# Mutations in a minibinder against a Pseudomonas Ead/Ea22-like family protein

Target sequence: MDIDKEKLKGLLWAEAASYRADCADWKRSTEALDEFLGNKTVVEVALELLAENVRLCEDPHMRAIRSLRGDCADLMAERDRLRTENDSLVAAAQALRDEWRNDQADAERYRYLRDRCGVVEYKAIAGSIGPGMLPSGETLDLAVDAVMGKGEQSNG

Starting binder sequence: GMAEAARRFAARGREFLEDAREMNRRFEEYLERLREAGLEGENASPEIREETARYEAEWRPKLLEAFLIILELIEILEDYERLEDEARRG

Backbone model:
Amino acid sequence: MDIDKEKLKGLLWAEAASYRADCADWKRSTEALDEFLGNKTVVEVALELLAENVRLCEDPHMRAIRSLRGDCADLMAERDRLRTENDSLVAAAQALRDEWRNDQADAERYRYLRDRCGVVEYKAIAGSIGPGMLPSGETLDLAVDAVMGKGEQSNG
Amino acid sequence: GMAEAARRFAARGREFLEDAREMNRRFEEYLERLREAGLEGENASPEIREETARYEAEWRPKLLEAFLIILELIEILEDYERLEDEARRG
């Protein structure tokens, strides 16, 4: 059976939408549907479409295509999951590398203070904020970096 | 799973539609008897108009449900057509 399914769908929606409309709109929609159906009833068309649906549902060719479509969807979902995991691992690796770089910077600052920092350099670091105050945390890091000649260092 | 669910939907739908077809047949037979007797429209007594209204009240919900079944079936068949087109494109 070759039914123009797009036309039928439009006619059924027009009928449903006109249900509470004035008499003229409903009559036009009903007449258009009746003309499309010809000598068949809506129930007969429904039964014909149901038979076609059952036939296609049981078609081995269509089953194979549906199975392949499902397999592709599963593979795409797995690909997306793996992509997310890879992004997380890359981010974790970058965070670890940044931590290691910070540790190396801290160690270099400590060795400078221990081995190469004289009275002049200590006074510059200690006075970097003002009288009676000593730098700490990041402020100390910056003061030591300035004395070491590193200046405006980019975080990396 | 999904194939079994589709078969159960089709069985329920067929059962409903067969009942709706029988109801439509009874209603059309009733209307034909009125026509043959000359009792249509302005010739219908209040009793006949009331009985016709009872047939219409029973039929209308079945017709609307058939509309919904057709719309669902069209969507399913459109899915099959898309699958077939994908297979042809390779």

All structures and binding outcomes here were computed predictions rather than measurements.

## Glu20 and Leu87

With glutamate in place of the binder's Ala20 and leucine in place of its Ala87, predicted affinity fell far below that of the starting design, which remained the reference. The alanines had rested against target Val43 and Ile65, respectively. No reliable pose emerged, perhaps because one of these hydrophobic sites could not accommodate a larger residue.

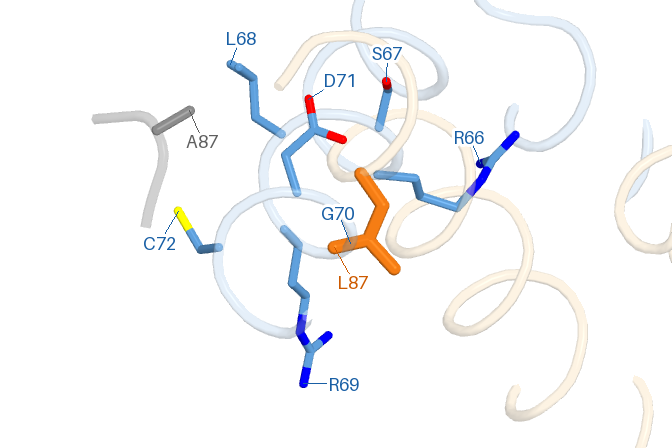
Leu87 laid onto the earlier pose near target Arg66 and Arg69, with the old side chain gray, the new orange and target residues blue. Each close-up shows one of several predicted models, with close polar atoms joined by dashes; only those that persist from model to model count as bonds in the text.

## Ser1, Arg28, Asn80 and Asp82

Given serine in place of Gly1, arginine in place of Glu28, asparagine in place of Tyr80 and aspartate in place of Arg82, the variant was expected to bind about as well as the reference. Asn80 traded the ring's contacts with target Leu56, Cys57 and Arg66 for one with target Met62. The other positions contributed little contact, and the reference stood.

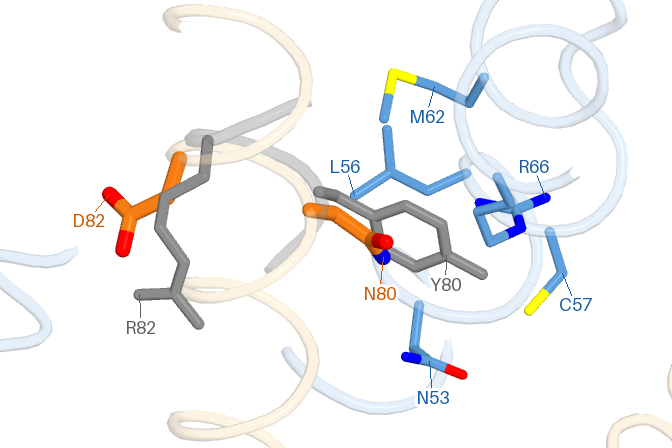
Asn80 and Asp82, with target Leu56, Cys57, Met62 and Arg66.

## Phe17 and Val21

With phenylalanine in place of Leu17, valine in place of Arg21 and threonine in place of Ile76, modelled affinity dropped steeply, and no dependable pose remained. In the first helix, Leu17 had fitted against target Val43, Ala46 and Leu47, with Arg21 also meeting target Leu47. Ile76 had touched target Asn53. A rigid ring may have been too bulky for position 17.

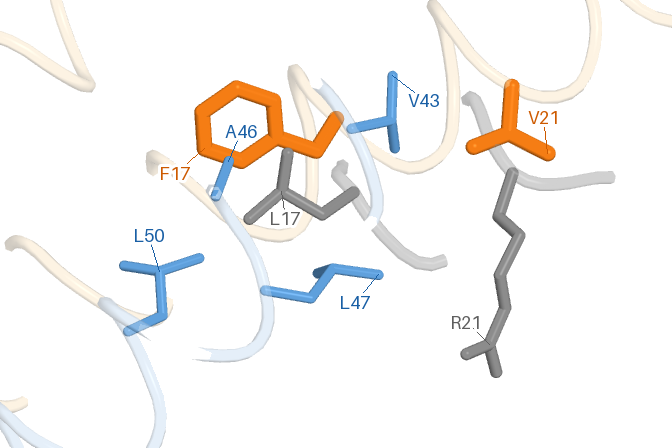
Phe17 and Val21, with target Val43, Ala46 and Leu47.

## Leu3, Glu24, Arg68 and Phe80

Leucine in place of Ala3, glutamate in place of Asn24, arginine in place of Leu68 and phenylalanine in place of Tyr80 together raised predicted affinity, giving a new reference. Leu3 reached target Cys57, Glu24 hydrogen-bonded to target Thr41, and Phe80 added target Met62 to the ring's partners. Binder Arg7 also gained a salt bridge with target Glu58, while Arg68 made no lasting contact. Both ends of the interface gained contacts, but no single mutation could be credited.

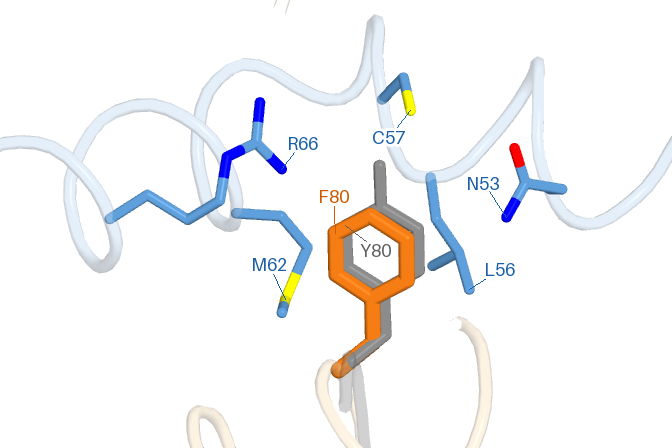
Phe80, with target Leu56, Cys57, Met62 and Arg66.

## Val20, Met21, Phe63 and Glu80

Combining valine in place of Ala20, methionine in place of Arg21, phenylalanine in place of Leu63 and glutamate in place of Phe80 was likely a major setback. The binder moved elsewhere: Val20 and Phe63 left target Val43 and Val42 for target Leu82, Met21 lost contact, and Glu80 hydrogen-bonded to target Trp100. Crowding at the valines, or charge on the ring's largely hydrophobic patch, could have disfavored the original pose.

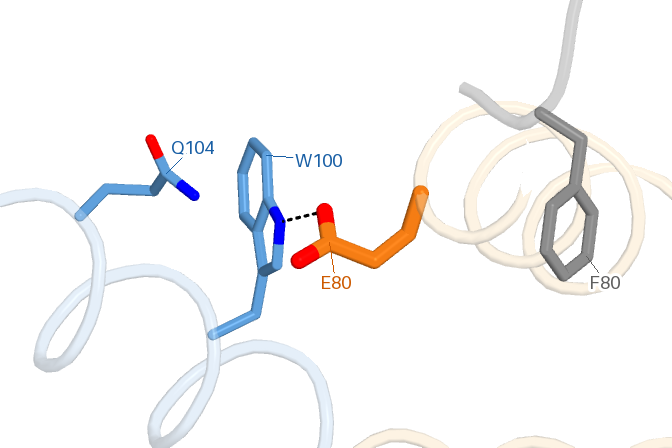
Glu80 near target Trp100 and Gln104, with the old binder laid onto the new pose.

## Leu14, Tyr80 and Trp84

With leucine in place of Arg14, tyrosine in place of Phe80 and tryptophan in place of Glu84, predicted affinity stayed about level. Leu14 settled against target Leu50, and Trp84 spread from target Met62 to His61 and Ile65, while Tyr80 lost target Arg66. The added hydrophobic contact brought no clear net benefit, and the mutations were not kept.

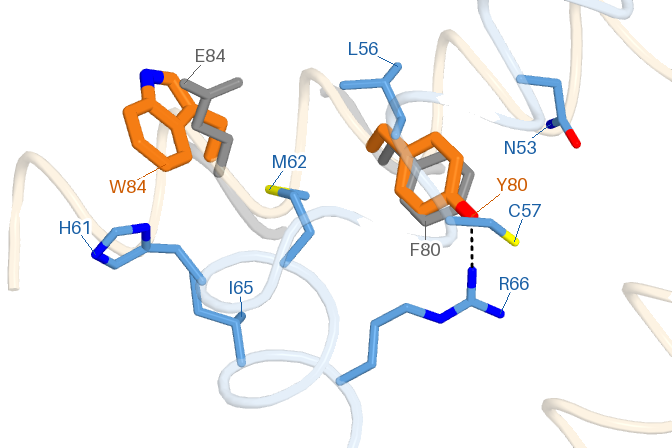
Tyr80 and Trp84, with target Leu56, His61, Met62 and Ile65.

## Trp18, Trp74, Ala77 and Gln81

Given tryptophan in place of Glu18, tryptophan in place of Ile74, alanine in place of Leu77 and glutamine in place of Glu81, the variant was expected to roughly equal the reference, which was retained. However, it adopted another pose, in which none of the four held a contact. Packing by Ile74 and Leu77 around target Lys5 vanished, as did Glu81's salt bridge to it. The tie therefore said little about tolerance at the original site.

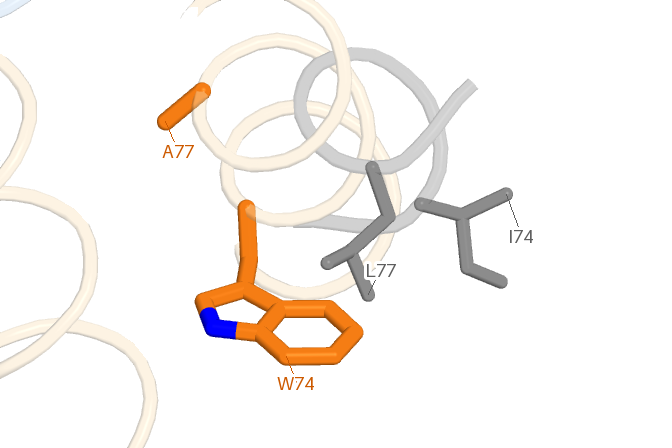
Ala77 and Trp74, with the old binder laid onto the new pose and no target residue close enough to draw.

## Lys73 and Asp77

With lysine in place of Leu73 and aspartate in place of Leu77, computed affinity plunged, and the binder could not be placed with confidence. Both leucines, in the second helix, had covered target Leu49 and Asn53, and Leu73 also met target Leu50. Burying charges against this largely nonpolar surface was probably too costly.

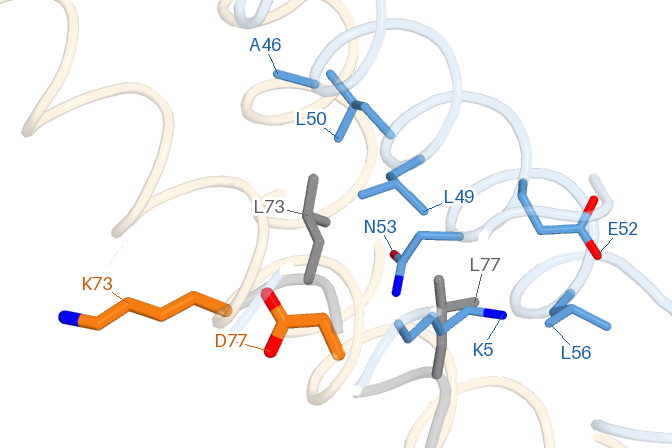
Lys73 and Asp77 laid onto the earlier pose, with target Leu49, Leu50 and Asn53.

## Phe3, His7, His14 and Pro21

Phenylalanine in place of Leu3, histidine in place of both Arg7 and Arg14, and proline in place of Arg21 greatly lowered predicted affinity. Phe3 gained partners, including target Met62 and Arg66, and His14 only grazed the surface. However, His7 lacked the salt bridge to target Glu58, and binder Leu17 lost all three of its packing partners. Proline lacks the amide hydrogen that would bond to residue 17 in a helix, so it may have distorted this segment.

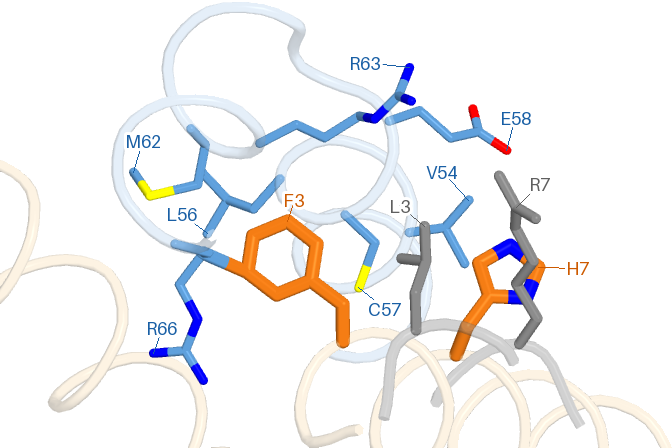
Phe3 and His7, with target Cys57, Glu58, Met62 and Arg66.

## Gln78 and Lys83

Using glutamine in place of Glu78 and lysine in place of Leu83 likely made little difference, and the reference stood. Gln78 exchanged a salt bridge with target Lys9 and an unfavorable approach to target Glu6 for a hydrogen bond to the latter. Lys83 gave up packing on target Ile65, Arg66 and Arg69. Relief of repulsion may have offset the lost contacts.

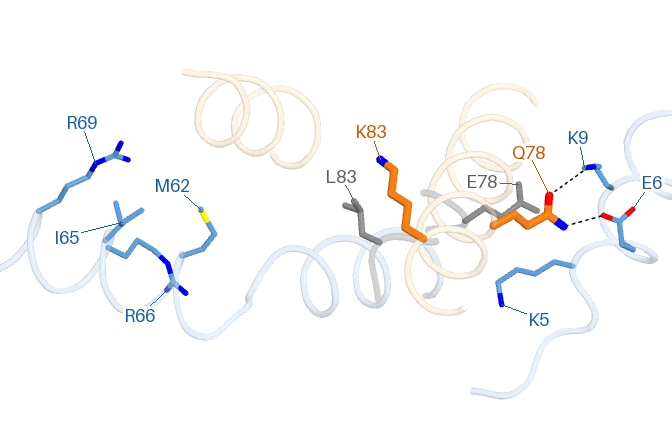
Gln78 and Lys83, with target Glu6, Lys9, Ile65 and Arg69.

## Tyr2, Leu7 and Leu86

With tyrosine in place of Met2, leucine in place of Arg7 and leucine in place of Glu86, predicted affinity was about the same, leaving the reference unchanged. Tyr2 hydrogen-bonded to target Arg66, Leu7 lay against target Cys57, and binder Glu75 paired with target Lys9. These gains apparently balanced the loss of salt bridges to target Glu58 and Arg69.

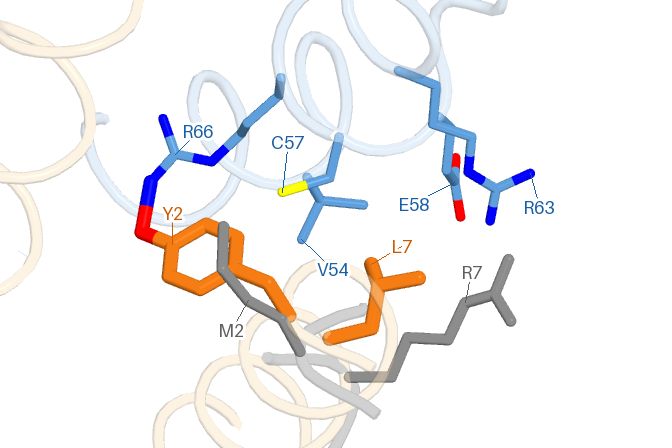
Leu7 and Tyr2, with target Cys57, Glu58 and Arg66.

## Phe17, Val80 and Trp81

Given phenylalanine in place of Leu17, valine in place of Phe80 and tryptophan in place of Glu81, the variant was expected to fall far short of the reference. No credible pose was found. The mutations removed the ring lying against target Leu56 and the charge paired with target Lys5, but suspicion also fell on Phe17, which had accompanied an earlier collapse.

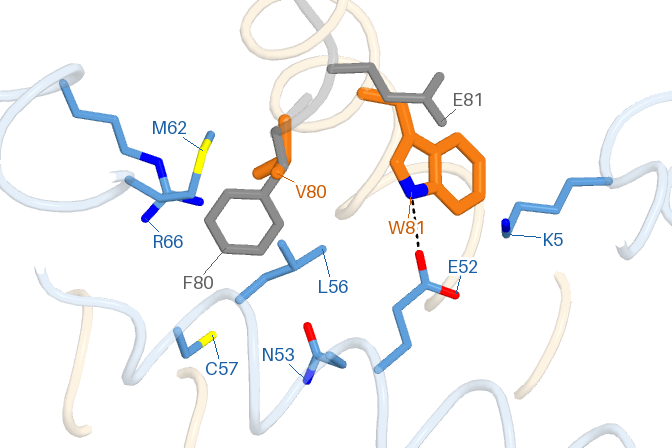
Val80 and Trp81, with target Lys5, Leu56, Cys57 and Met62.

## Val3, Lys17, Tyr24 and Tyr66

With valine in place of Leu3, lysine in place of Leu17, tyrosine in place of Glu24 and tyrosine in place of Ala66, modelled affinity declined sharply, leaving no trustworthy pose. Lys17 would have brought charge to the hydrophobic patch around target Ala46. The tyrosines might also have crowded target Thr41, Val42 and Val43.

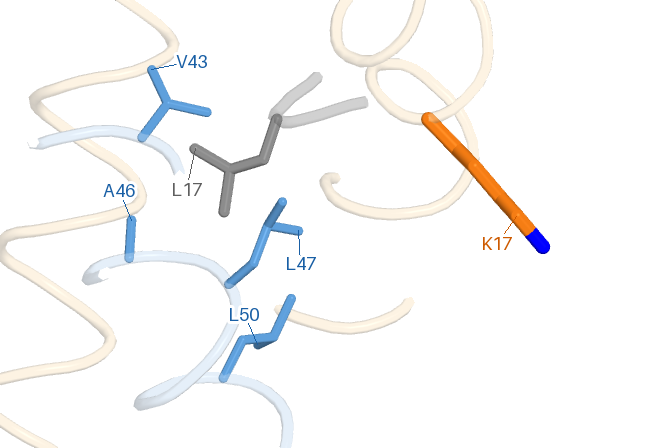
Lys17 laid onto the earlier pose, with target Val43, Ala46 and Leu47.

## Leu2, Arg5 and Tyr67

Leucine in place of Met2, arginine in place of Ala5 and tyrosine in place of Phe67 raised predicted affinity, and this variant became the reference. Tyr67 kept the ring against target Leu12 and Val42, exchanged target Leu33 for Ala16, and hydrogen-bonded to target Glu15. Binder Arg60 also paired with that glutamate, although Arg7 lost its salt bridge. Since Leu2 and Arg5 made no steady contact, Tyr67 was the plausible, though unisolated, contributor.

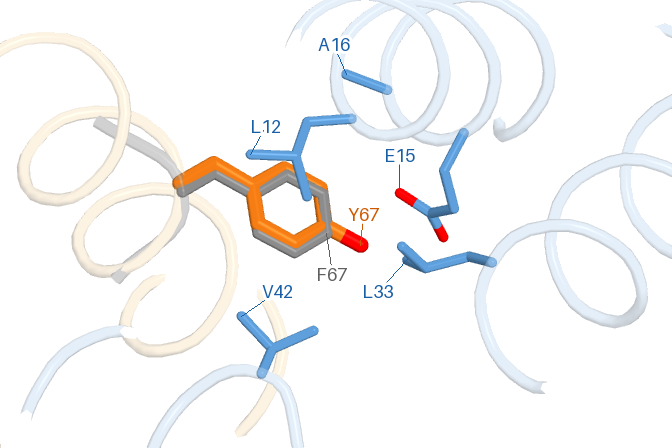
Tyr67, with target Leu12, Glu15, Ala16 and Val42.

## Asn24, Leu67 and Asn80

Combining asparagine in place of Glu24, leucine in place of Tyr67 and asparagine in place of Phe80 was likely a setback. The binder shifted to another pose, losing the hydrogen bonds to target Thr41 and Glu15, and Asn80 merely brushed target Ala93. Asn24 and Asn80 had coexisted in an earlier neutral variant, suggesting that the ring at position 67 mattered.

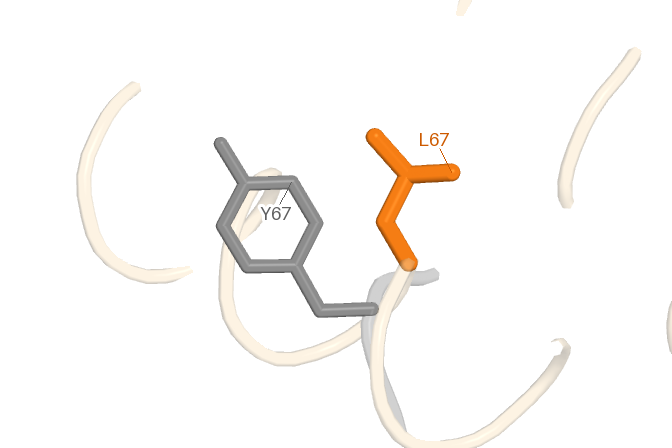
Leu67, with the old binder laid onto the new pose and no target residue close enough to draw.

## Asn6, Asp17, Val20 and Asn21

With asparagine in place of Ala6, aspartate in place of Leu17, valine in place of Ala20 and asparagine in place of Arg21, predicted affinity fell heavily. No convincing pose survived. Asp17 would have faced nonpolar target residues, while Asn21 could not reproduce Arg21's salt bridge to target Glu44 in the reference.

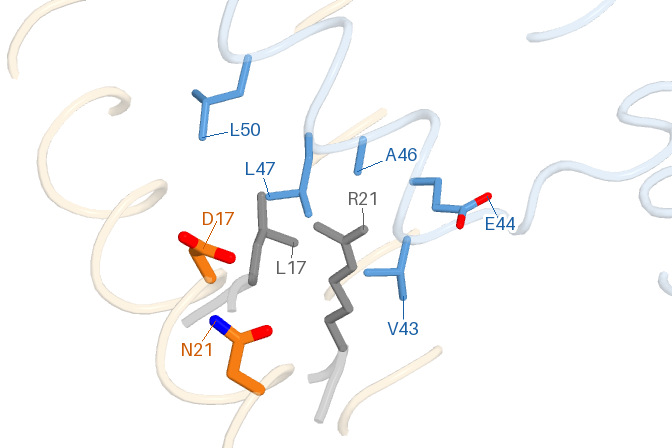
Asp17 and Asn21, with target Val43, Glu44, Ala46 and Leu47.

## Asp4, Tyr63 and Asp78

Given aspartate in place of Glu4, tyrosine in place of Leu63 and aspartate in place of Glu78, the variant was expected to bind more weakly than the reference. Asp4 made no contact, Tyr63 still met target Val42, and Asp78 remained near the like charge of target Glu6. Binder Leu77 and Leu83 lost target Asn53 and Met62, respectively, hinting at a looser second helix.

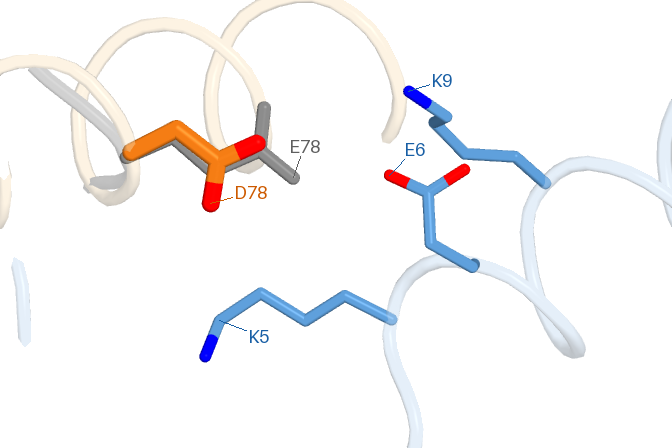
Asp78, with target Lys5, Glu6 and Lys9.

## Lys7 and Asn9

With lysine in place of Arg7 and asparagine in place of Phe9, computed affinity rose, and both mutations were kept. Position 7 still only grazed target Cys57, and Asn9 added a faint touch on target Asn53 to that on target Leu50. These marginal contacts did not explain the gain.

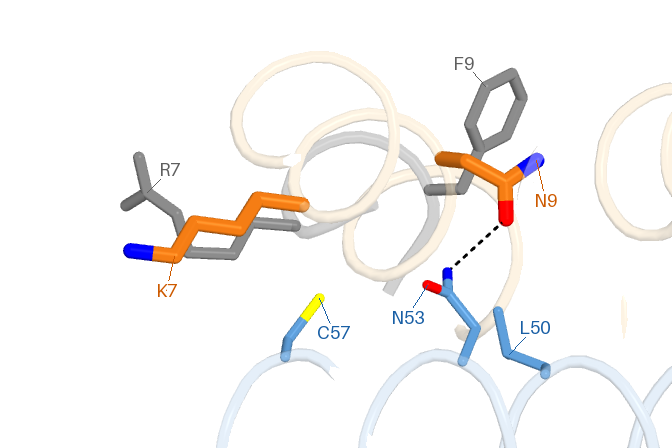
Lys7 and Asn9, with target Leu50, Asn53 and Cys57.

## What the predictions favored

That last variant was the best overall, predicted to bind far better than the starting design, with a confidently modelled interface.

Final binder sequence: GLLERAKRNAARGREFLEDAREMERRFEEYLERLREAGLEGENASPEIREETARYEAEWRPKLLEAYRIILELIEILEDFERLEDEARRG

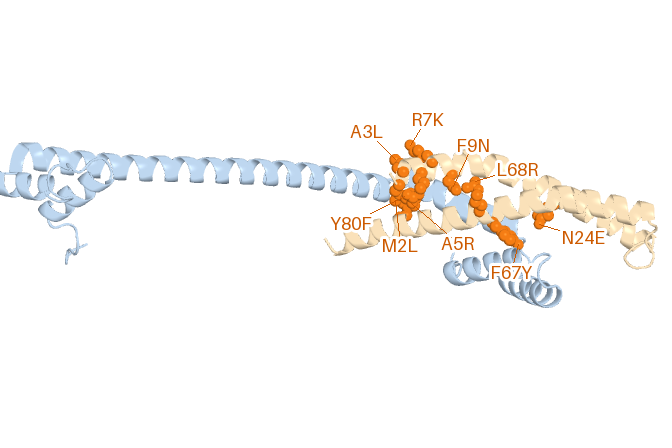
The final complex, with target pale blue, binder pale orange and side chains differing from the start as orange spheres.

The predictions favored a hydrophobic core, with binder Leu17 against target Ala46 and Leu47, a small Ala20 against target Val43, and Leu63 against target Val42. Binder Ile70, Leu71, Leu73, Ile74 and Leu77 covered the surface around target Leu12, Leu49 and Leu50, while Leu3, Phe80 and Leu83 extended the packing toward target Cys57 and Met62. Polar partners bordered this core: binder Glu24 for target Thr41, and Arg60 and the aromatic Tyr67 for target Glu15.

Because mutations came in groups, individual preferences remained inferences. The predictions argued against replacing binder Leu17, enlarging Ala20, replacing Arg21 (especially with proline), putting charges at positions 73 and 77, or removing the ring at position 67.